Engineer: A tyrosine in a helix is the only aromatic residue in the target patch we are discussing. The target is an acyltransferase from a Candidatus Bathyarchaeota archaeon, possibly just one domain of it, and the binder is a nanobody.

The target sequence is: MSISKVLIRFLAMYAPSQNVRVAMYRKAGVKIGRPLVFGSHIFIDVTSPALKRYGVTIEDDVILAGYIYILTHSNILYGIKEGEDGPVIIKRGARIGINVTILPGVIIGENAVIGAGSVVTKDIPDNCIAAGVPARVIGRHNFKANDIHHWLYGSKSVKVKG

The starting nanobody is: QVQLQESGGGLVQAGGSLRLSCAVSGIIVSDAKTYWYRQAPGKQRELVAIIGIDGFIWYADSAKGRFTISRDNTKNTVYLQMDNLKPEDTAVYYCNAKYEAGSYWGQGTQVTVSS

Computed backbone of the complex, before any changes:
């Protein structure tokens, strides 16, 4: 393993600058759009052949808090079958809380919200709130991650936004 | 007992269209996450499209705007409509269904796009 690859992975997780962390993950082969927040200590398994085969895609306007684990391959249950591998896709505007684990093959829907501490084992629909181990849908919302009104004023109820 | 059968491949001229079918038996197709993959000679297999249990759809960049995945629950079948085909779309196309802990593959269907 080359020193430059070790440095890229280190900076992708730990660099103080969000822009540096994002740039390093792009260099490592992750497809990343324009996140609103890309926290530190985000682990994406870029050393596995599964990244190249299936990919990890993080679309625009996502919020990734930090200490998030995105897996493209699992070795825990003798994951030698291709069914344990799969793409991970975090769609536009999704918001992922701290200390979340995303298992291989999971698609996080547009504007989905994943509660802190969750383990996401299955796809999460658009505009849903999910939490738990394993994560389950616990509600719906229509708040978008880039909605300045919600960021400034907050809301305890669903608001209709066009 | 779970079986997947692809069909609809063949030879087509560039710019043409094909519809691939993945007929599923042994499980209800709406209870499975279904994938279309393709593999060209000498290349690694690549993911083309996904249709999820709740109707969640994703396309690879190479397929966006040209390919459409769909599901007909009455026929227990998943489709891949391929439009504006290009020679680089030439490959064996496979469907894969993930149901509970199992992963099931069809035998593949050859798509050949001539220039």
């Amino acid at each position: 393993m080359s020193i430059s690859k070790v440095l890229i992975r280190f900076l992708a997780m730990y660099a103080p600058s969000q822009n540096v962390r994002v740039a390093m993950y792009r260099k490592a082969g992750v497809k990343i759009g324009r996140p609103l927040v890309f926290g530190s200590h985000i682990f994406i398994d870029v050393t596995s052949p599964a990244l190249k085969r299936y990919g990890v895609t993080i679309e625009d306007d996502v919020i990734l808090a930090g200490y998030i684990y995105i897996l493209t391959h699992s070795n825990i249950l003798y994951g030698i079958k291709e069914g344990e591998d799969g793409p991970v896709i975090i769609k536009r505007g999704a918001r992922i809380g701290i200390n979340v684990t995303i298992l291989p093959g999971v698609i996080i829907g547009e504007n989905a919200v994943i509660g802190a501490g969750s383990v996401v084992t299955k796809d999460i629909p658009d505009n849903c709130i999910a939490a738990g181990v394993p994560a389950r849908v616990i509600g719906r919302h229509n708040f978008k991650a880039n909605d300045i009104h919600h960021w400034l004023y907050g809301s305890k109820s669903v608001k209709v936004k066009g | 007992q779970v079986q997947l059968q692809e069909s609809g491949g063949g030879l087509v001229q560039a710019g043409g269209s094909l519809r691939l079918s993945c007929a599923v038996s042994g499980i209800i197709v709406s209870d499975a996450k279904t994938y279309w993959y393709r593999q060209a000679p000498g290349k690694q297999r690549e993911l083309v499209a996904i249709i999820g249990i709740d109707g969640f759809i994703w396309y690879a960049d190479s397929a966006k705007g040209r390919f459409t995945i769909s599901r007909d629950n009455t026929k227990n079948t998943v489709y891949l409509q391929m439009d504006n085909l290009k020679p680089e779309d030439t490959a064996v196309y496979y469907c894969n269904a993930k149901y509970e802990a199992g992963s099931y593959w069809g035998q593949g269907t050859q798509v050949t796009v001539s220039s």

What evidence do we have to go on?

Analyst: Every structure and every effect on binding is a prediction, plausible perhaps, but never measured. Each variant is compared with the reference, meaning the best design so far. Residues are numbered straight along each chain, with no antibody scheme. At the outset, the model cannot place the nanobody on the target with confidence.

Engineer: What does D54I, in the binder's CDR2, do?

Analyst: The modelled interaction gets weaker. A negative charge gives way to a branched hydrocarbon, but both versions dock too uncertainly for contacts to explain the drop.

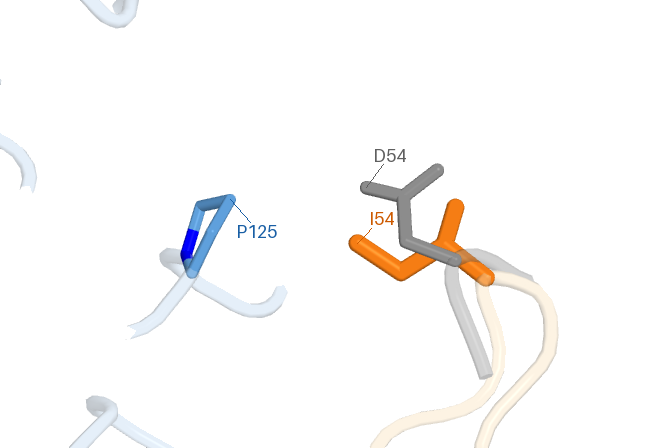
D54I near the target's Pro125, with the old side chain in gray, the new one in orange and target residues in blue. The close-ups each come from a single predicted structure, whose polar contacts are dashed; only those that persist from model to model count as bonds in the text.

Engineer: And F56R with W58M, in the same loop?

Analyst: That variant is less likely to bind, by the model. Two aromatic rings become flexible chains, one positively charged. The placement stays unreliable, and neither mutation can be singled out.

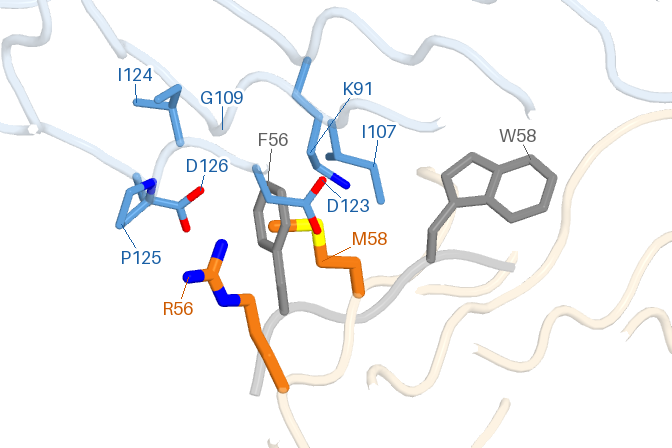
F56R and W58M, with target residues including Lys91, Ile107 and Pro125.

Engineer: How about K33F in CDR1 together with S103E in CDR3?

Analyst: The modelled interaction weakens here too. The binder loses a positive charge and gains a negative one, but there are no trustworthy contacts to show whether that matters.

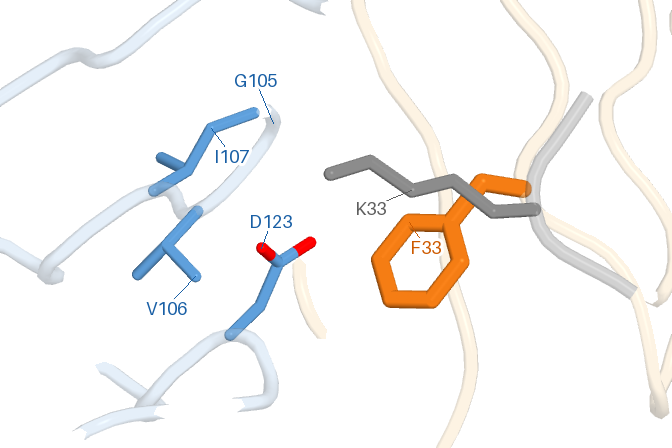
K33F beside the target's Gly105, Val106, Ile107 and Asp123.

Engineer: Suppose both positions take tyrosine, as K33Y and S103Y?

Analyst: Binding is again less likely, by the model, and the docking remains unresolved. Both pairs replace the binder's Lys33 with a ring, which hints that the lysine is useful, though both also replace Ser103.

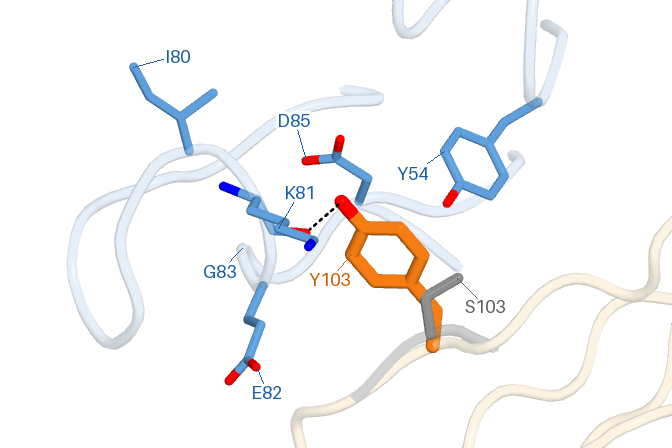
S103Y, with the old binder laid onto the new pose, near the target's Tyr54, Lys81, Glu82 and Asp85.

Engineer: What comes of I50W, in CDR2?

Analyst: A weaker modelled interaction. Tryptophan is much bulkier than isoleucine, so crowding is conceivable, but no dependable pose supports that guess.

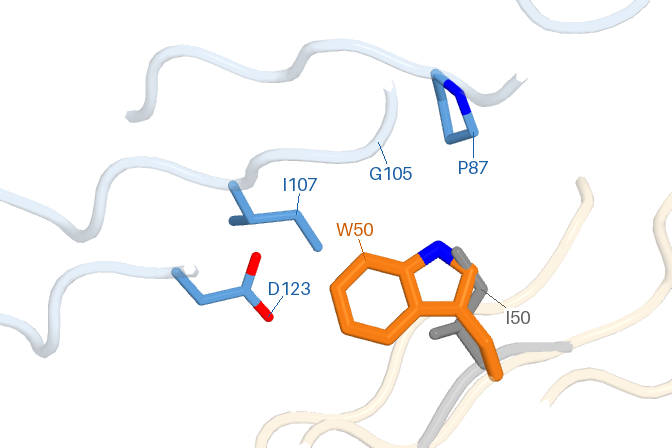
I50W, with the old binder laid onto the new pose, near the target's Pro87, Gly105, Ile107 and Asp123.

Engineer: What about K98N, in CDR3?

Analyst: It is about as likely to bind as the reference, by the model. The shorter, neutral Asn98 finds no lasting partner on the target, and the mutation is not kept.

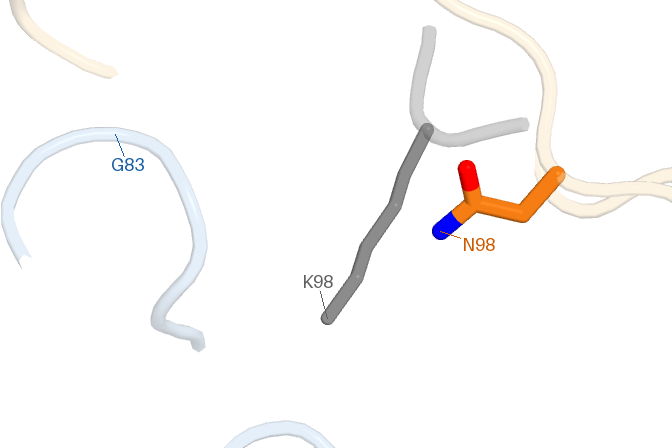
K98N near the target's Gly83.

Engineer: Back in CDR2, how do F56I and W58D fare together?

Analyst: The modelled interaction hardly changes. Both rings go, this time for a branched hydrocarbon and an acid. With the placement still in doubt, I cannot tell whether both are harmless or their effects cancel.

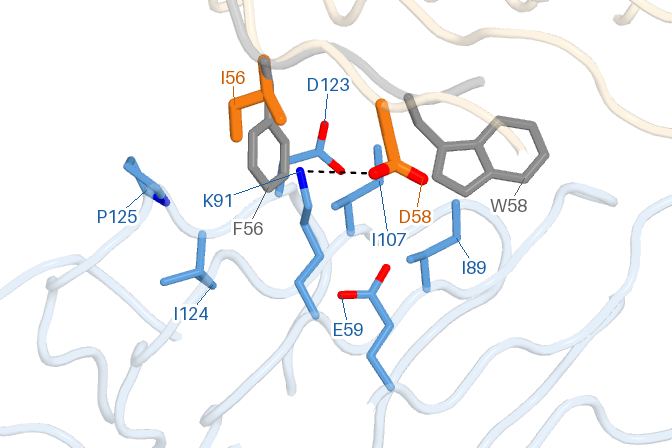
F56I and W58D, with target residues including Glu59, Ile89, Lys91 and Ile107.

Engineer: And S103P alone?

Analyst: The model finds binding about equally likely. Proline removes a hydroxyl and restricts the CDR3 backbone, yet the docking stays uncertain. The starting nanobody remains the reference.

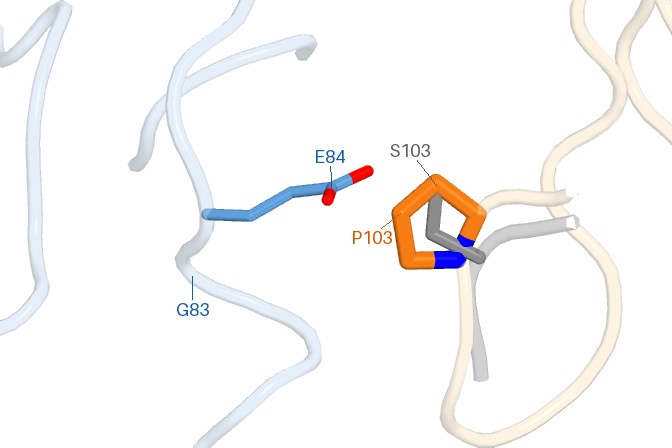
S103P near the target's Gly83 and Glu84.

Engineer: What happens with S30K in CDR1 plus G52S in CDR2?

Analyst: This variant is more likely to bind, by the model, and becomes the reference. Where there was no reliable placement, the binder's Ser52 now grazes the target's Asp123, while its Lys30 makes no consistent contact. Serine is less flexible than glycine and may steady CDR2, but this pair alone cannot show which mutation helps.

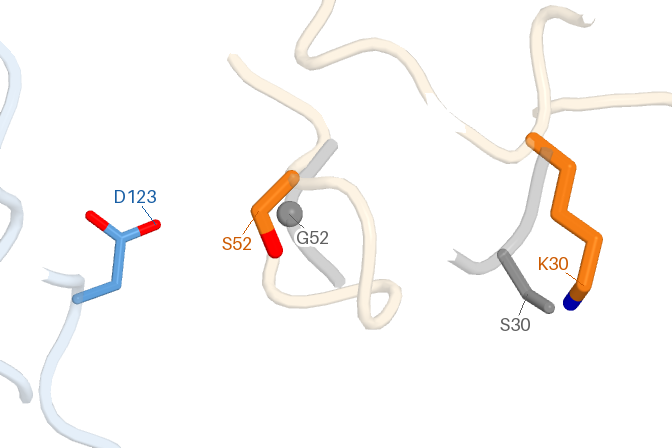
G52S and S30K, with the target's Asp123.

Engineer: On that reference, what does F56L do?

Analyst: The modelled interaction gets stronger, so Leu56 is carried forward. The binder's Phe56 lies against the target's Lys91, Ile107 and Pro125. Leucine keeps Ile107, leaves the other two and meets Asp123. A smaller hydrophobic side chain may simply sit more comfortably against that isoleucine.

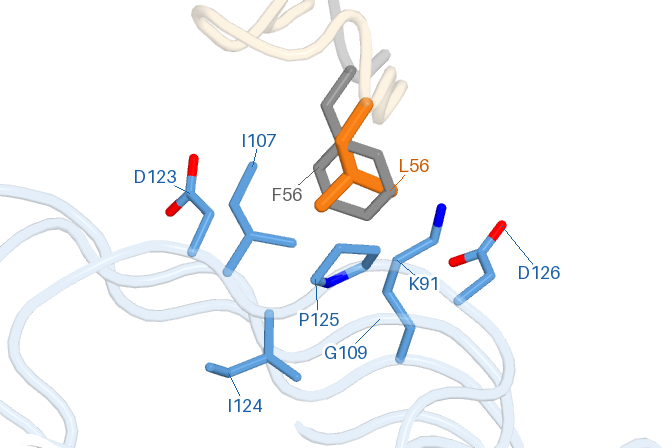
F56L, with target residues including Lys91, Ile107, Asp123 and Pro125.

Engineer: Does leucine work at the end of CDR1, as Y35L?

Analyst: By the model, that makes binding less likely. Like the tyrosine, Leu35 rests against the target's Pro87. However, the binder's Lys33 loses its packing with the target's Ile107, while its Tyr37 picks up the target's Tyr54. Aromatic rings stack well on proline, so I infer that leucine gives poorer support and lets the interface shift.

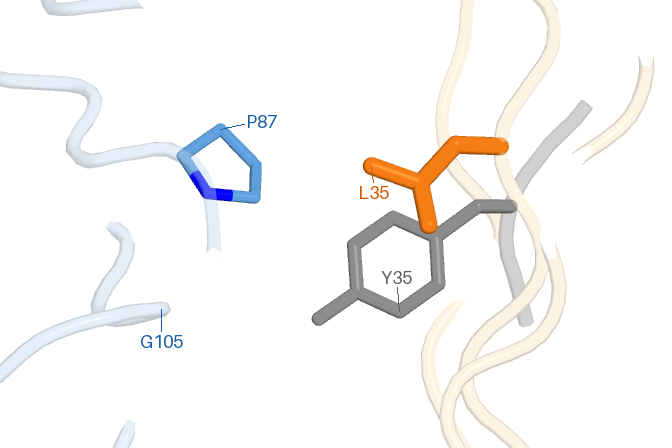
Y35L beside the target's Pro87 and Gly105.

Engineer: What about a hydrophobic residue in CDR3, with K98I?

Analyst: The modelled interaction holds roughly level, and Lys98 stays. The lysine's hydrogen bond to the backbone of the target's Asp85 gives way to glancing contacts with Tyr54, Asp85 and Gly86. The binder's Ile57 also loses its backbone hydrogen bond to the target's Lys91.

In exchange, the binder's Tyr37 lies against the target's Tyr54 and hydrogen-bonds to its backbone, and the binder's Gln44 bonds to the backbone of the target's Gly29. The gains and losses may balance.

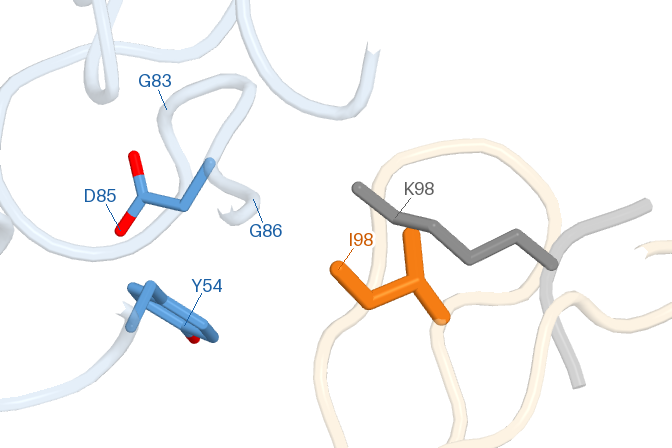
K98I among the target's Tyr54, Gly83, Asp85 and Gly86.

Engineer: And G102N, further along CDR3?

Analyst: Binding becomes more likely, by the model, and this is the new reference. The binder's Gly102 has no regular partner, whereas Asn102 brushes the target's Gly83. So light a touch hardly explains the gain, though a polar amide is plausible beside this charged stretch of the target.

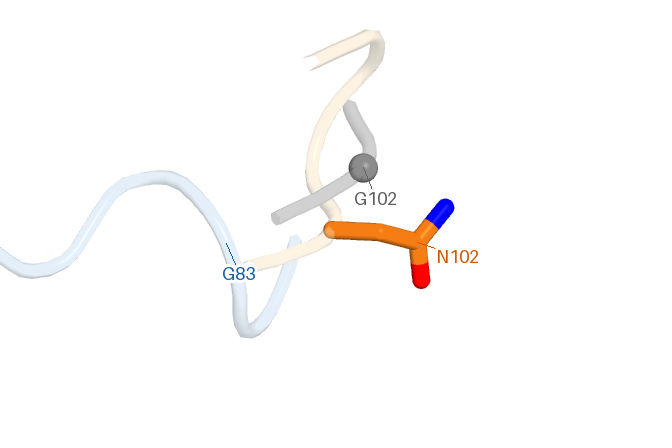
G102N near the target's Gly83.

Engineer: How does I57V in CDR2 do when paired with K98R?

Analyst: The modelled interaction gets weaker. Arg98 keeps the lysine's hydrogen bond to the target's Asp85 backbone and adds bonds to the backbones of Glu84 and Pro104. The binder's Tyr37 engages the target's Tyr54, and its Glu46 forms a salt bridge with the target's Lys31.

Around CDR2, though, contacts fall away. Val57 lacks the backbone bond to the target's Lys91, Leu56 leaves the target's Ile107, Trp58 leaves its Thr57, and the binder's Lys64 loses a salt bridge to its Glu59. The binder may be tilting away from that side, though either mutation could be responsible.

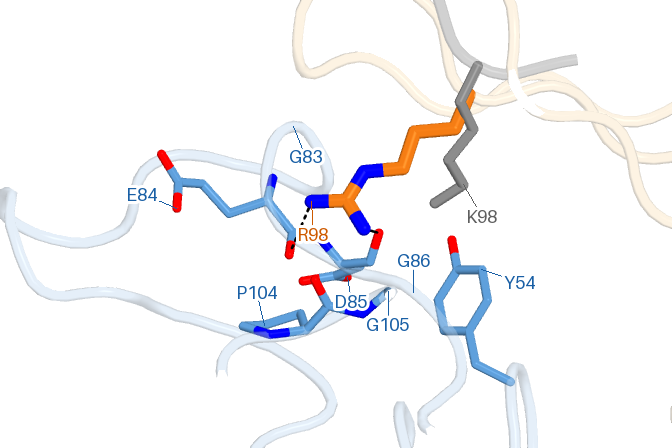
K98R, with target residues including Glu84, Asp85 and Pro104.

Engineer: What does Y35P do?

Analyst: It is far less likely to bind, by the model. The binder's Tyr35 leans on the target's Pro87, but proline there keeps no hold on the target. Also gone are the binder's contacts from Lys33 to Ile107, Trp58 to Thr57 and Lys64 to Glu59. Proline removes both the ring and a backbone hydrogen-bond donor, so it may distort the nanobody as well. Together with Y35L, this suggests the aromatic ring matters.

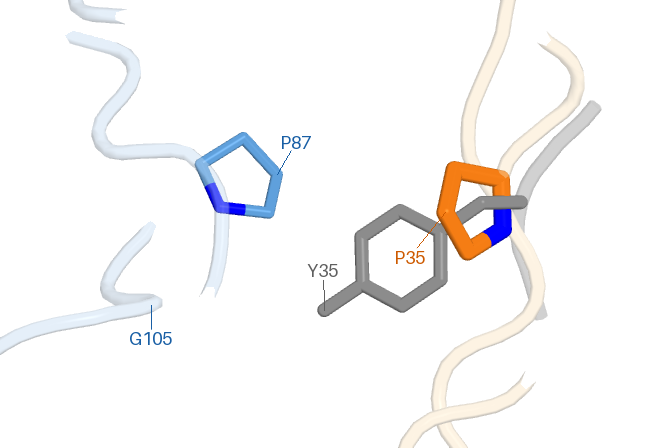
Y35P near the target's Pro87 and Gly105.

Engineer: What if position 52 goes back to glycine, with S52G?

Analyst: The modelled interaction weakens, so Ser52 stays. Its faint contact with the target's Asp123 disappears, and the binder's Leu56 settles against that residue. The binder's Lys64 also moves away from the like-charged Arg92 of the target, evidently without making up the loss. This isolates the serine as useful, perhaps more for loop shape than for direct contact.

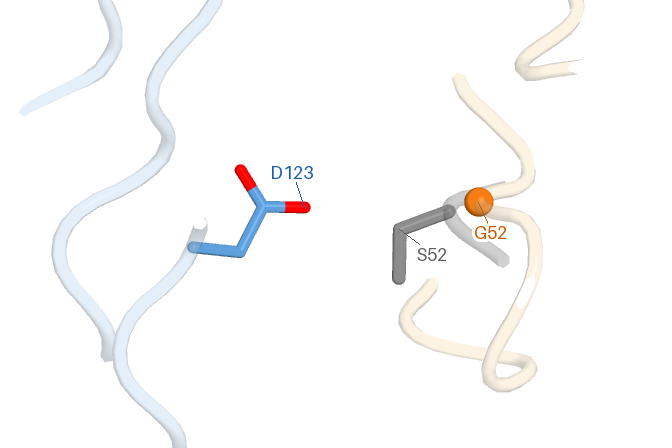
S52G near the target's Asp123.

Engineer: And D54I in CDR2 combined with A101G in CDR3?

Analyst: The modelled interaction gets stronger, and both mutations are kept. The binder's Asp54 has no stable partner, while Ile54 nestles against the target's Asp123 and Pro125, plausibly adding hydrophobic contact and removing a charge from an acidic neighbourhood.

The binder's Ala101 rests on the target's Lys81, whereas Gly101 hydrogen-bonds to it through the backbone. The binder's Trp105 gains a hydrogen bond to the target's Glu82, its Trp58 leaves the target's Thr57, and its Lys64 moves clear of the target's Arg92. D54I alone weakens the starting design's modelled interaction, so either its effect depends on context or A101G supplies the gain.

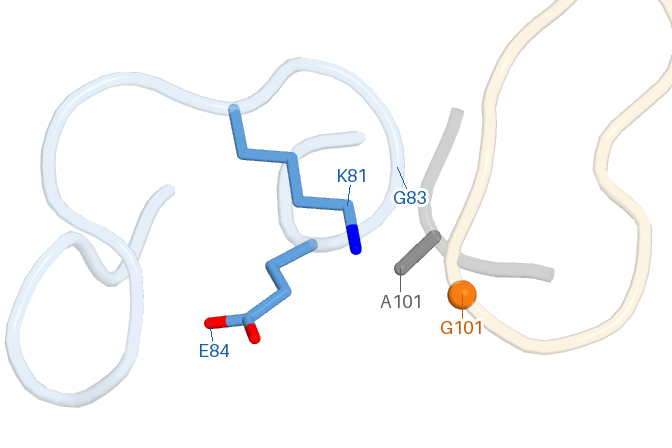
A101G near the target's Lys81, Gly83 and Glu84.

Engineer: Which design comes out best overall?

Analyst: That last variant, carrying S30K, G52S, D54I, F56L, A101G and G102N. By the model it is far more likely to bind than the start, although its interface is predicted with only moderate confidence.

Its sequence is: QVQLQESGGGLVQAGGSLRLSCAVSGIIVKDAKTYWYRQAPGKQRELVAIISIIGLIWYADSAKGRFTISRDNTKNTVYLQMDNLKPEDTAVYYCNAKYEGNSYWGQGTQVTVSS

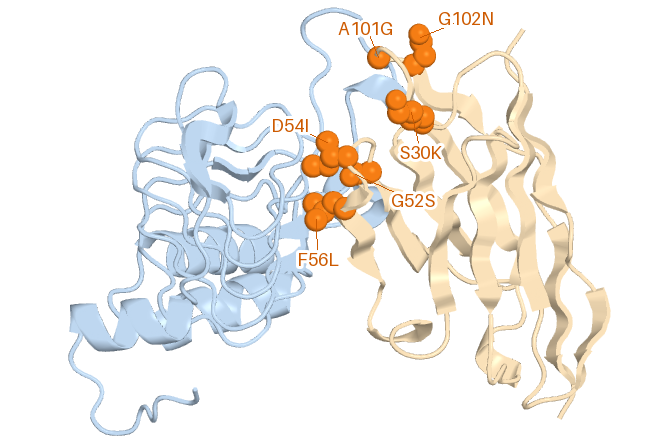
The whole final complex, with the target in pale blue, the binder in pale orange and side chains that differ from the start as orange spheres.

Engineer: So what does this target want from a binder?

Analyst: The predictions favor hydrophobic cover for the target's Pro87, Ile107 and Pro125. The binder's Tyr35 and framework Leu47 meet Pro87, Ile50 and Leu56 meet Ile107, and Ile54 meets Pro125. The clearest preferences are tyrosine at binder position 35, leucine over phenylalanine at 56, serine over glycine at 52 and asparagine over glycine at 102.

Polar contacts surround that patch. The binder's Lys33 lies along the target's Ile107, forms a salt bridge with Asp123 and bonds to the Gly105 backbone. The binder's Ile57 backbone bonds to the target's Lys91, and its Trp58 bonds to the target's Glu59 while resting against Ile89 and Lys91.

Around CDR3, the predictions favor small or hydrogen-bonding residues. The binder's Gly101 and Asn102 bond to the target's Lys81, and Ser103 and framework Trp105 engage its Glu82. The binder's Lys98 reaches the target's Glu82 and Asp85 backbones, although it looks replaceable in earlier designs.

Above all, the predictions argue against proline at binder position 35. With less certainty, they disfavor tryptophan at 50, rings in place of Lys33, and extra hydrogen bonds that come at the expense of CDR2's contacts.